# Reshaping a Nanobody Interface on CoA Pyrophosphatase

The target is CoA pyrophosphatase from Gammaproteobacteria, possibly one domain of the full protein.

Target sequence: MNRLLWQAVEEALAFAGDAYSFKGDFPQQAAVLVLITDEVSPQVIYTLRAKHLNQHAGEVCFPGGKWELQDSSLLATALRETHEEIGLSSSMIDILGILPARATRSGAMVQPFVGKIPADCRFTLNHHELQDLFTVPLAAFRQGLQVRTDIFEHNGARLRMPAYVYKGFEIWGFTAGVTSELLSLLHSLPIHTG

Starting nanobody sequence: EVQLVESGGGQVETGGSLRLSCQASGSISRIHLMAWFRQRPGKEREFVATIFIRGGSTTYGSSVKGRFTISRDNAKSTVYLQMNSLKPEDTAVYYCYAESNKGASWGQGTQVTVSS

Predicted starting complex, target first:
Amino acid sequence: MNRLLWQAVEEALAFAGDAYSFKGDFPQQAAVLVLITDEVSPQVIYTLRAKHLNQHAGEVCFPGGKWELQDSSLLATALRETHEEIGLSSSMIDILGILPARATRSGAMVQPFVGKIPADCRFTLNHHELQDLFTVPLAAFRQGLQVRTDIFEHNGARLRMPAYVYKGFEIWGFTAGVTSELLSLLHSLPIHTG
Amino acid sequence: EVQLVESGGGQVETGGSLRLSCQASGSISRIHLMAWFRQRPGKEREFVATIFIRGGSTTYGSSVKGRFTISRDNAKSTVYLQMNSLKPEDTAVYYCYAESNKGASWGQGTQVTVSS
């Protein structure tokens, strides 16, 4: 556990996000949790979506999902979906801040929240939603996991996105974009390699 | 459950300032964020500002950005809304909000009236 690292992360996130909508009044709103473990070599949590799903089947994602009318906020959406998907109680999560909202290829506007969790958290996967859950050390991204640059067109704009591979898992698209944003914020921070 | 008590509302002239306070009690160690909403006459409740309790990150509604500042005092379990350059359009009941692991909690509201 590195108290100075977490203070620096919290300070970096204080300047990251600028807009936050509590209401789900966009046609396709969603929220995800970028969960980072509190340990010497922090790990980022990813899920692999089940192949039978209508959207993003077999894709690597952060825990999270679509806003529903009963959700009090997009944070409530992220916490509810995370609990449903990986069994992680919101009482185990310290929400540190947000990253900029981004659209997915399906047109959903997604709000990422960044959370800190204990290193010894246990997960219970919902296999109706997920094939798998894996973690990637933050230090591994700094050592070079990018295998390509993808080009996507969205609303007439061309977007360049990294794609990463770790232990056979491919992180691309929206998830890679959020990952890249996180890494950019943390660029100069001390991250212990192990 | 989280209980929220607002204070600091009142009457002020256009261009003036007010500071609202919201004190949280109950299961406050599990609050992820606190926020201010307002309900203007004849309108639905709308977002004003939020602060993430752990990280301190803030966001603002477009109509108040640059004029209002949300801040926190975690030792007192209190958030504040400093409202400057007030306009008649800011007249509303202001509600404190908290998001915890048990969902949303709302205060009873405090009236702010900005006279021309």

Every structure and binding effect described here was computed; none was measured in a laboratory.

## Arg30Tyr + Asn101Arg

Residues are numbered sequentially along each chain. In the starting nanobody, the first parent, Arg30 in CDR1 lay against the target's Ser91, and Asn101 in CDR3 lay against the neighbouring Ser90. This mutant changed both: tyrosine replaced the arginine, and arginine replaced the asparagine.

The double mutant ranked far lower than the parent in the predictions, so the parent was kept. The model could not place either new side chain with confidence. At position 101, a much larger, charged group facing small serines may have been hard to accommodate, but the pair cannot be separated.

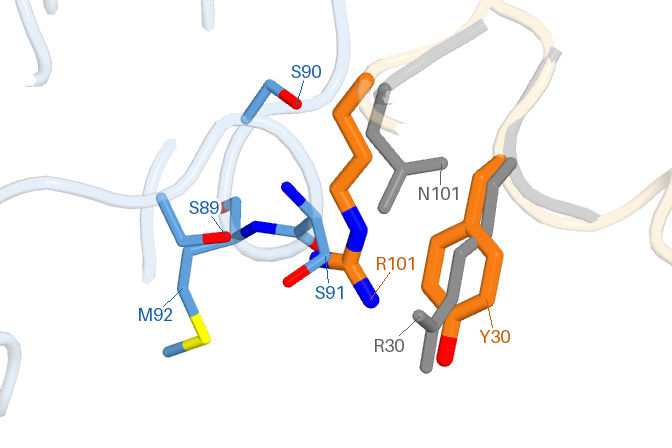
Arg30Tyr and Asn101Arg laid onto the parent's pose near target residues Ser89, Ser90, Ser91 and Met92, with old side chains gray, new ones orange and target residues blue. These views use one predicted model apiece and draw its polar contacts as dashes; only those that persist from model to model count as bonds in the text.

## Asn101His

Here position 101 changed alone. Asn101, small and polar, touched the target's Ser90; histidine is also polar but carries a bulkier aromatic ring.

By the model, this mutant was much less likely to bind, and the starting design remained the parent. No reliable placement emerged for His101, so the contacts offer no explanation for the size of the drop.

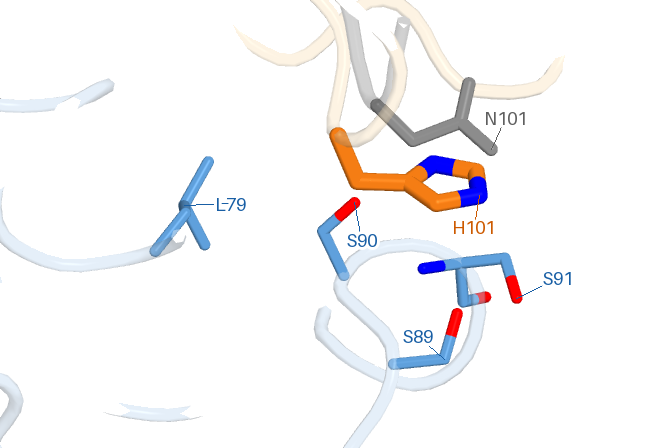
Asn101His laid onto the parent's pose, with target residues Leu79, Ser89, Ser90 and Ser91.

## Arg30Gly + Ser57Ala

This mutant trimmed two side chains. Arg30 touched the target's Ser91, while Ser57, in CDR2, sat only loosely near Leu13, Ala14, Leu96, Gly97 and Ile98. Glycine removed the first side chain entirely; alanine removed the hydroxyl of the second.

The pair was predicted to stabilize the complex and became the new parent. Gly30 had no steady contact with the target, and Ala57 stayed loosely placed, no longer near Ile98. Elsewhere, binder Arg54 lost its modelled salt bridge with the target's Glu10. Less polar bulk at the edge of the interface may have helped, but the contacts do not show why, nor which substitution mattered.

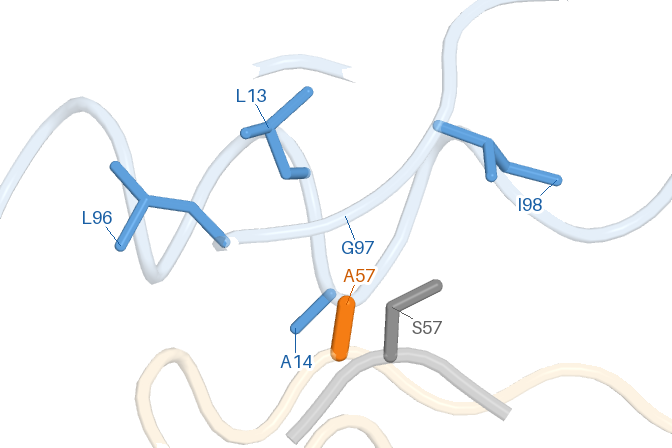
Ser57Ala beside target residues Leu13, Ala14, Leu96, Gly97 and Ile98.

## Asn101His in the Gly30/Ala57 parent

The earlier histidine substitution was now tested in a different background. In this parent, Asn101 formed a hydrogen bond with the target's Ser90.

This time the mutant ranked about level with its parent, which was retained. His101 lay against Ser90 and Ser91, and its own backbone made a hydrogen bond to Ser90. Keeping a polar link to that serine may account for the neutral prediction. The same substitution had fared very differently before, a reminder that its effect depends on the surrounding design.

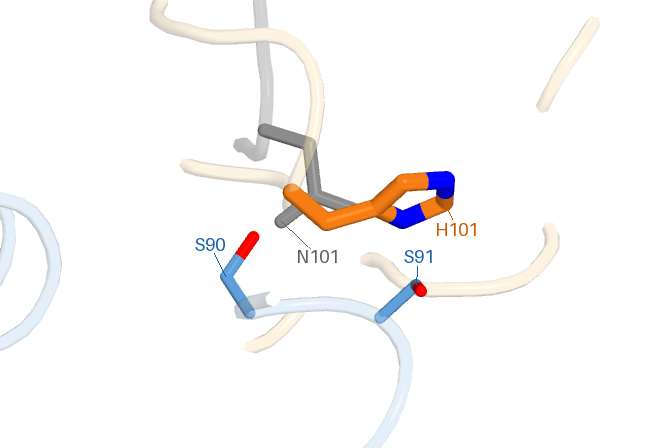
Asn101His beside target residues Ser90 and Ser91.

## Glu99Lys + Asn101Thr

Both substitutions fell in CDR3. Glu99 made hydrogen bonds to the target's Ser72 and Ser73, and Asn101 made one to Ser90. Lysine reversed the charge at 99, while threonine kept a small polar group at 101.

The model expected this combination to hurt binding severely, and the parent stood. Neither new residue could be placed confidently. Loss of the glutamate's hydrogen bonds is a plausible cause, though the threonine's share is unknown.

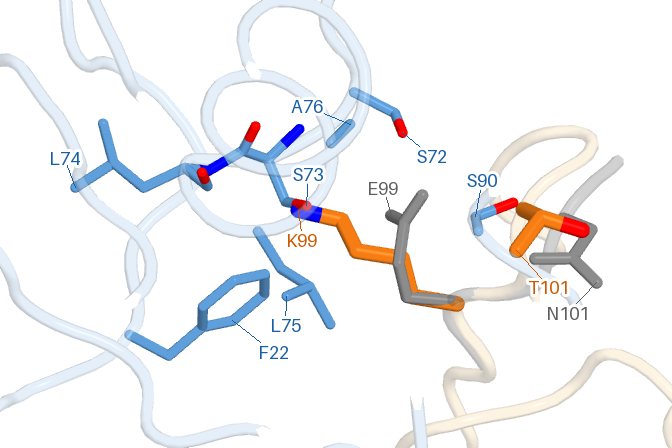
Glu99Lys and Asn101Thr laid onto the parent's pose, with target residues Phe22, Ser72, Ser73, Leu74, Leu75, Ala76 and Ser90.

## Arg54Lys

Arg54, in CDR2, now lay against the target's Asp94 and formed a salt bridge with it. Lysine kept the positive charge on a differently shaped side chain.

The mutant ranked higher in the predictions and became the parent. Lys54 still rested against Asp94, although the salt bridge was no longer seen. Binder Thr50 gained contact with the target's Phe22, and Ala57 with Ala14. Retaining a positive charge beside an acid makes sense, but does not by itself explain an improvement over arginine.

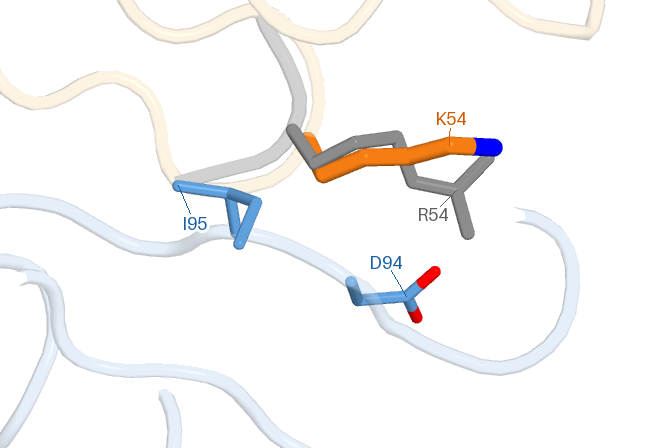
Arg54Lys beside target residues Asp94 and Ile95.

## Tyr97Phe

Tyr97, in CDR3, lay against the target's Phe22. Phenylalanine preserved the aromatic ring but dropped the hydroxyl.

This substitution was also expected to help, and it was carried forward. Phe97 kept its contact with Phe22 and added one with Ser72, while the recent contacts from Thr50 and Ala57 disappeared. A less polar ring probably suits the aromatic surface of Phe22 better.

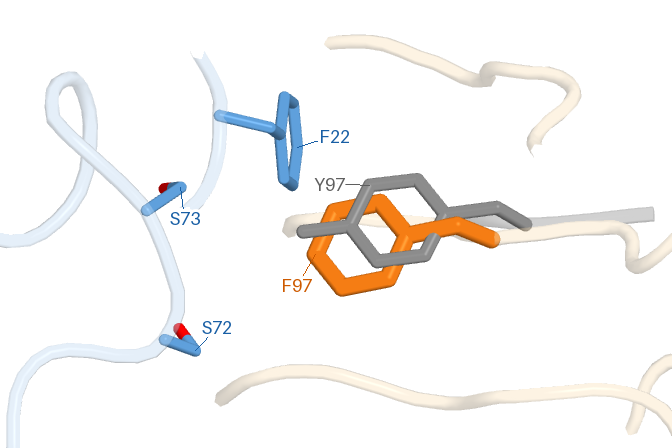
Tyr97Phe beside target residues Phe22, Ser72 and Ser73.

## Ala104Thr

Ala104, near the end of CDR3, had only a marginal approach to the target's Ser72. Threonine added a little bulk and a hydroxyl.

Despite the modest chemistry, the mutant was predicted to destabilize the complex strongly, and the parent was kept. Thr104 remained just as marginal to Ser72, so the contacts do not account for the loss.

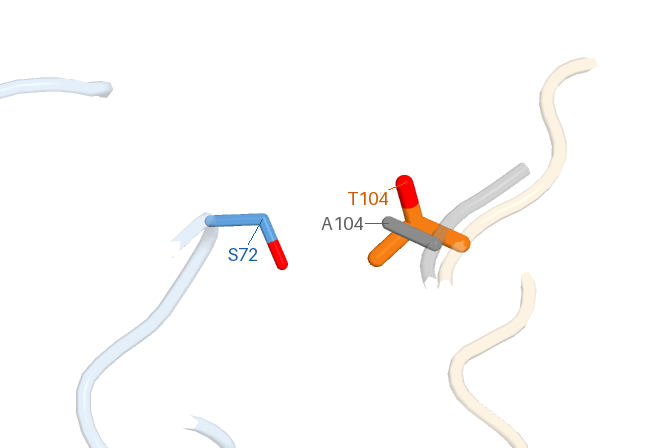
Ala104Thr beside target residue Ser72.

## His32Phe + Phe52Ser

His32, in CDR1, touched the target's Leu75 and Ile95. Phe52, in CDR2, covered Ile95, Leu96, Gly97, Ile98 and Phe113. The mutant exchanged the histidine for a purely nonpolar ring and the phenylalanine for a small polar residue.

It ranked far below its parent by the model and was not adopted. Neither new side chain had a dependable position. Serine cannot replace phenylalanine's broad nonpolar contact, which may explain much of the loss, but the pair leaves the effect of His32Phe unresolved.

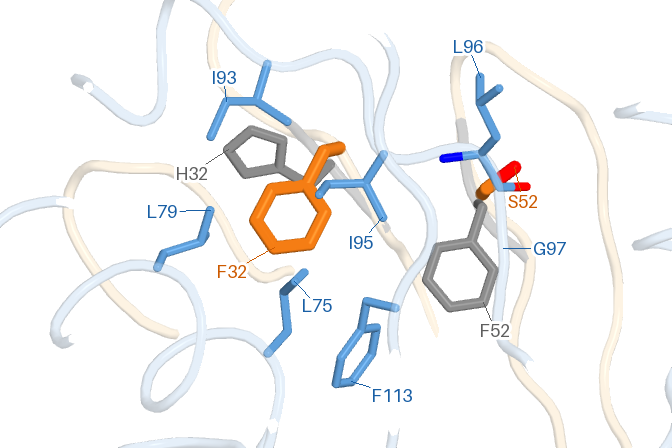
His32Phe and Phe52Ser laid onto the parent's pose, with target residues Leu75, Leu79, Ile93, Ile95, Leu96, Gly97 and Phe113.

## Phe52Tyr + Phe97Ile

Phe52 still covered the same five target residues, and Phe97 touched Phe22 and Ser72. Tyrosine added a hydroxyl at 52; isoleucine kept position 97 nonpolar but removed its aromatic ring.

Binding was judged much less likely, and the parent remained in place. The model gave no trustworthy pose for either residue. A polar group at 52, a missing ring at 97, or both could be responsible.

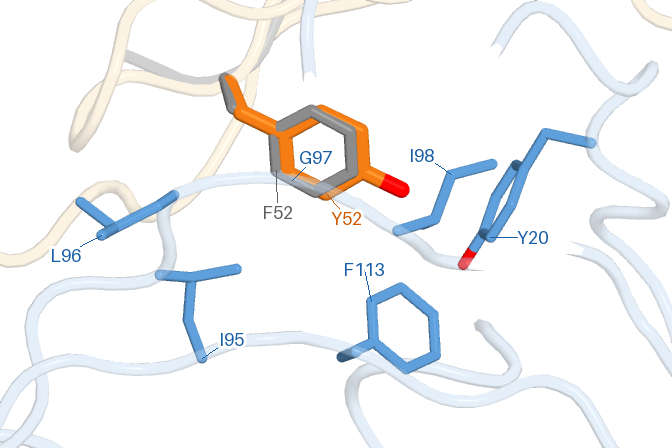
Phe52Tyr laid onto the parent's pose, with target residues Tyr20, Ile95, Leu96, Gly97, Ile98 and Phe113.

## Phe97Tyr + Asn101Ser

This mutant restored the original tyrosine at 97, where Phe97 touched the target's Phe22 and Ser72. It also shortened Asn101, which contacted Ser90 and Ser91 and had a hydrogen bond to Ser90.

The prediction was a large loss, and the parent was kept. Tyr97 retained Phe22 but not Ser72, while Ser101 merely came near the two serines, without the hydrogen bond. Weaker contacts at both sites fit the result, without showing which counted more.

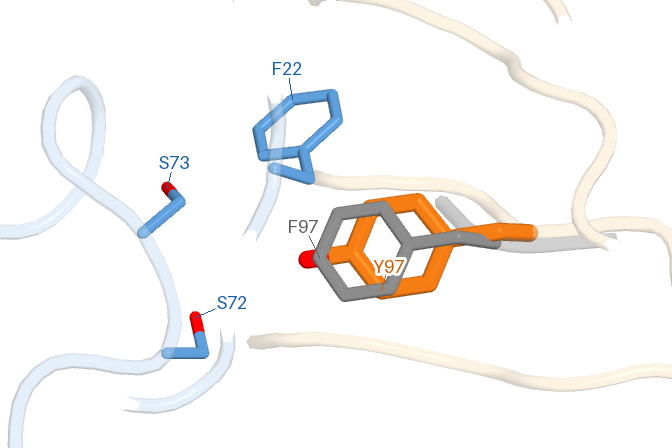
Phe97Tyr beside target residues Phe22, Ser72 and Ser73.

## Gly55Arg

Gly55, in CDR2, came only marginally close to the target's Glu10, Ile95 and Leu96. Arginine introduced a long, positively charged side chain.

The mutant was expected to bind far less well, leaving the parent unchanged. Yet Arg55 did form modelled salt bridges with Glu10 and Asp94. It also sat near the target's Lys116, a like charge, while Phe52 lost contact with Leu96 and Lys54 with Asp94. The new attractions may not have repaid that disruption.

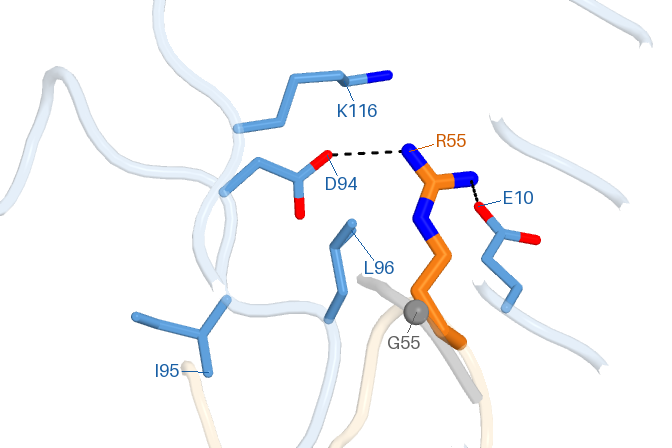
Gly55Arg beside target residues Glu10, Asp94, Ile95, Leu96 and Lys116.

## Asn101Pro

Asn101 still contacted the target's Ser90 and Ser91 and made its hydrogen bond to Ser90. Proline replaced its polar side chain with a compact, nonpolar ring.

The substitution was predicted to stabilize the complex, making this mutant the parent. Pro101 touched only Ser91, and the hydrogen bond was gone. Elsewhere, Ala35 gained contact with Phe22, while Phe52 lost Leu96. These mixed changes do not clearly explain the gain.

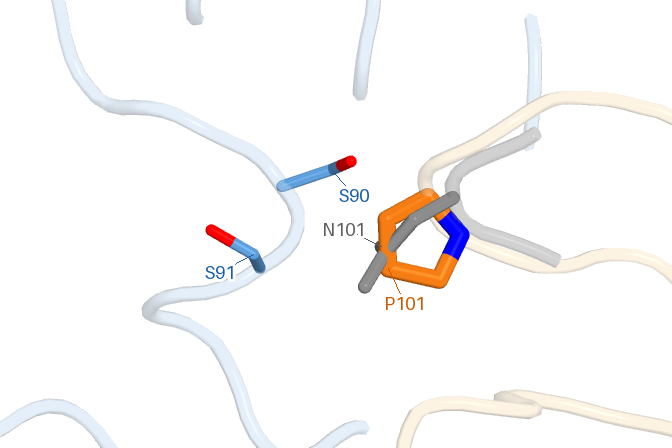
Asn101Pro beside target residues Ser90 and Ser91.

## His32Leu

In this parent, His32 touched the target's Leu75, Leu79 and Ile95, and its side chain made a hydrogen bond to the backbone of Ser90. Leucine offered nonpolar bulk alone.

The model ranked the mutant far lower, so His32 stayed. Leu32 had no confident placement. Leucine's side chain cannot form the hydrogen bond, a likely contributor to the loss.

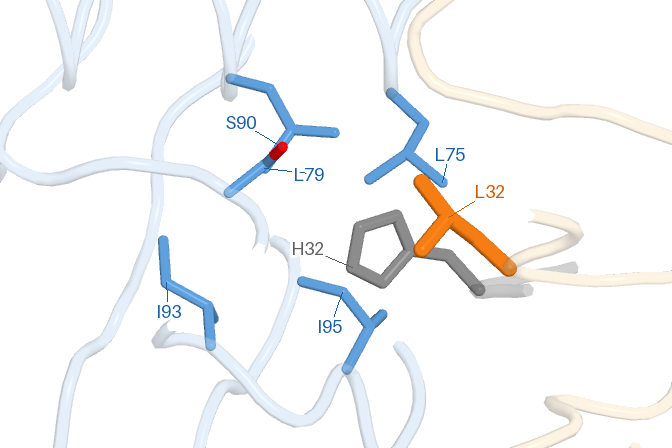
His32Leu beside target residues Leu75, Leu79, Ser90, Ile93 and Ile95.

## Lys54Tyr

Lys54 lay against the target's Asp94. Tyrosine substituted an uncharged aromatic ring for the lysine's positive charge.

A severe loss of binding was predicted, and the parent was retained. Tyr54 could not be positioned reliably. Losing the positive charge beside an acidic residue is a reasonable explanation.

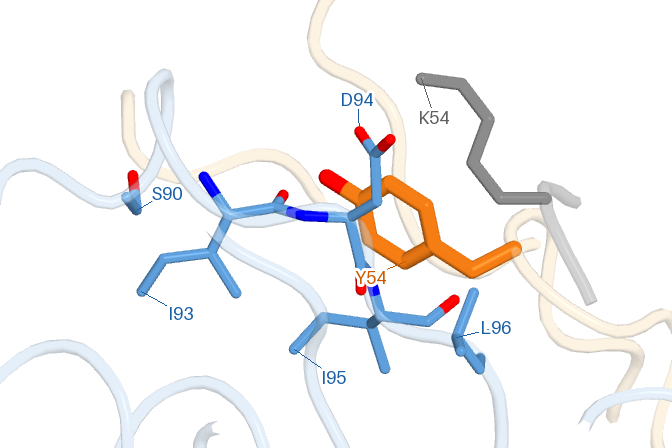
Lys54Tyr laid onto the parent's pose, with target residues Ser90, Ile93, Asp94, Ile95 and Leu96.

## The final design

The best design overall was the Asn101Pro mutant, which combined Arg30Gly, Arg54Lys, Ser57Ala, Tyr97Phe and Asn101Pro. It ranked far above the starting nanobody in the predictions, with a confidently modelled interface.

Final nanobody sequence: EVQLVESGGGQVETGGSLRLSCQASGSISGIHLMAWFRQRPGKEREFVATIFIKGGATTYGSSVKGRFTISRDNAKSTVYLQMNSLKPEDTAVYYCFAESPKGASWGQGTQVTVSS

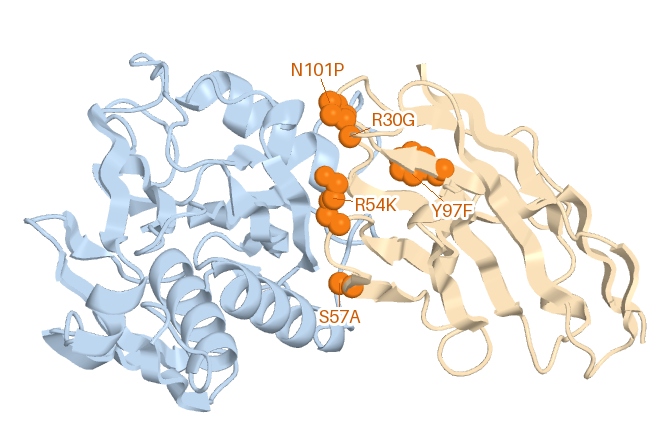
The whole final complex, with the target pale blue, the binder pale orange and the side chains that differ from the start shown as orange spheres.

## What this target wants from a binder

The predictions favor a nonpolar, largely aromatic core. The target's Phe22 is met by binder Ala35, Phe37, Phe47 and Phe97; of these, only position 97 was varied, and phenylalanine outranked tyrosine there. Phe52 covers Ile95, Gly97, Ile98 and Phe113. Its replacements failed only within pairs, so the case for keeping it is strong but not isolated.

Around that core, polar groups need specific partners. His32 combines nonpolar contact with a hydrogen bond to Ser90's backbone, and leucine alone was a poor substitute. Position 54 favors a positive charge near Asp94, with lysine ahead of arginine and tyrosine far behind. Glu99 is best kept for its hydrogen bonds to Ser72 and Ser73, though its only replacement was tested alongside another change.

Position 101, facing Ser90 and Ser91, favors proline; histidine's effect there depended on the background. The predictions advise against arginine at 55, even though it gains salt bridges, and against threonine at 104, for reasons the contacts leave open.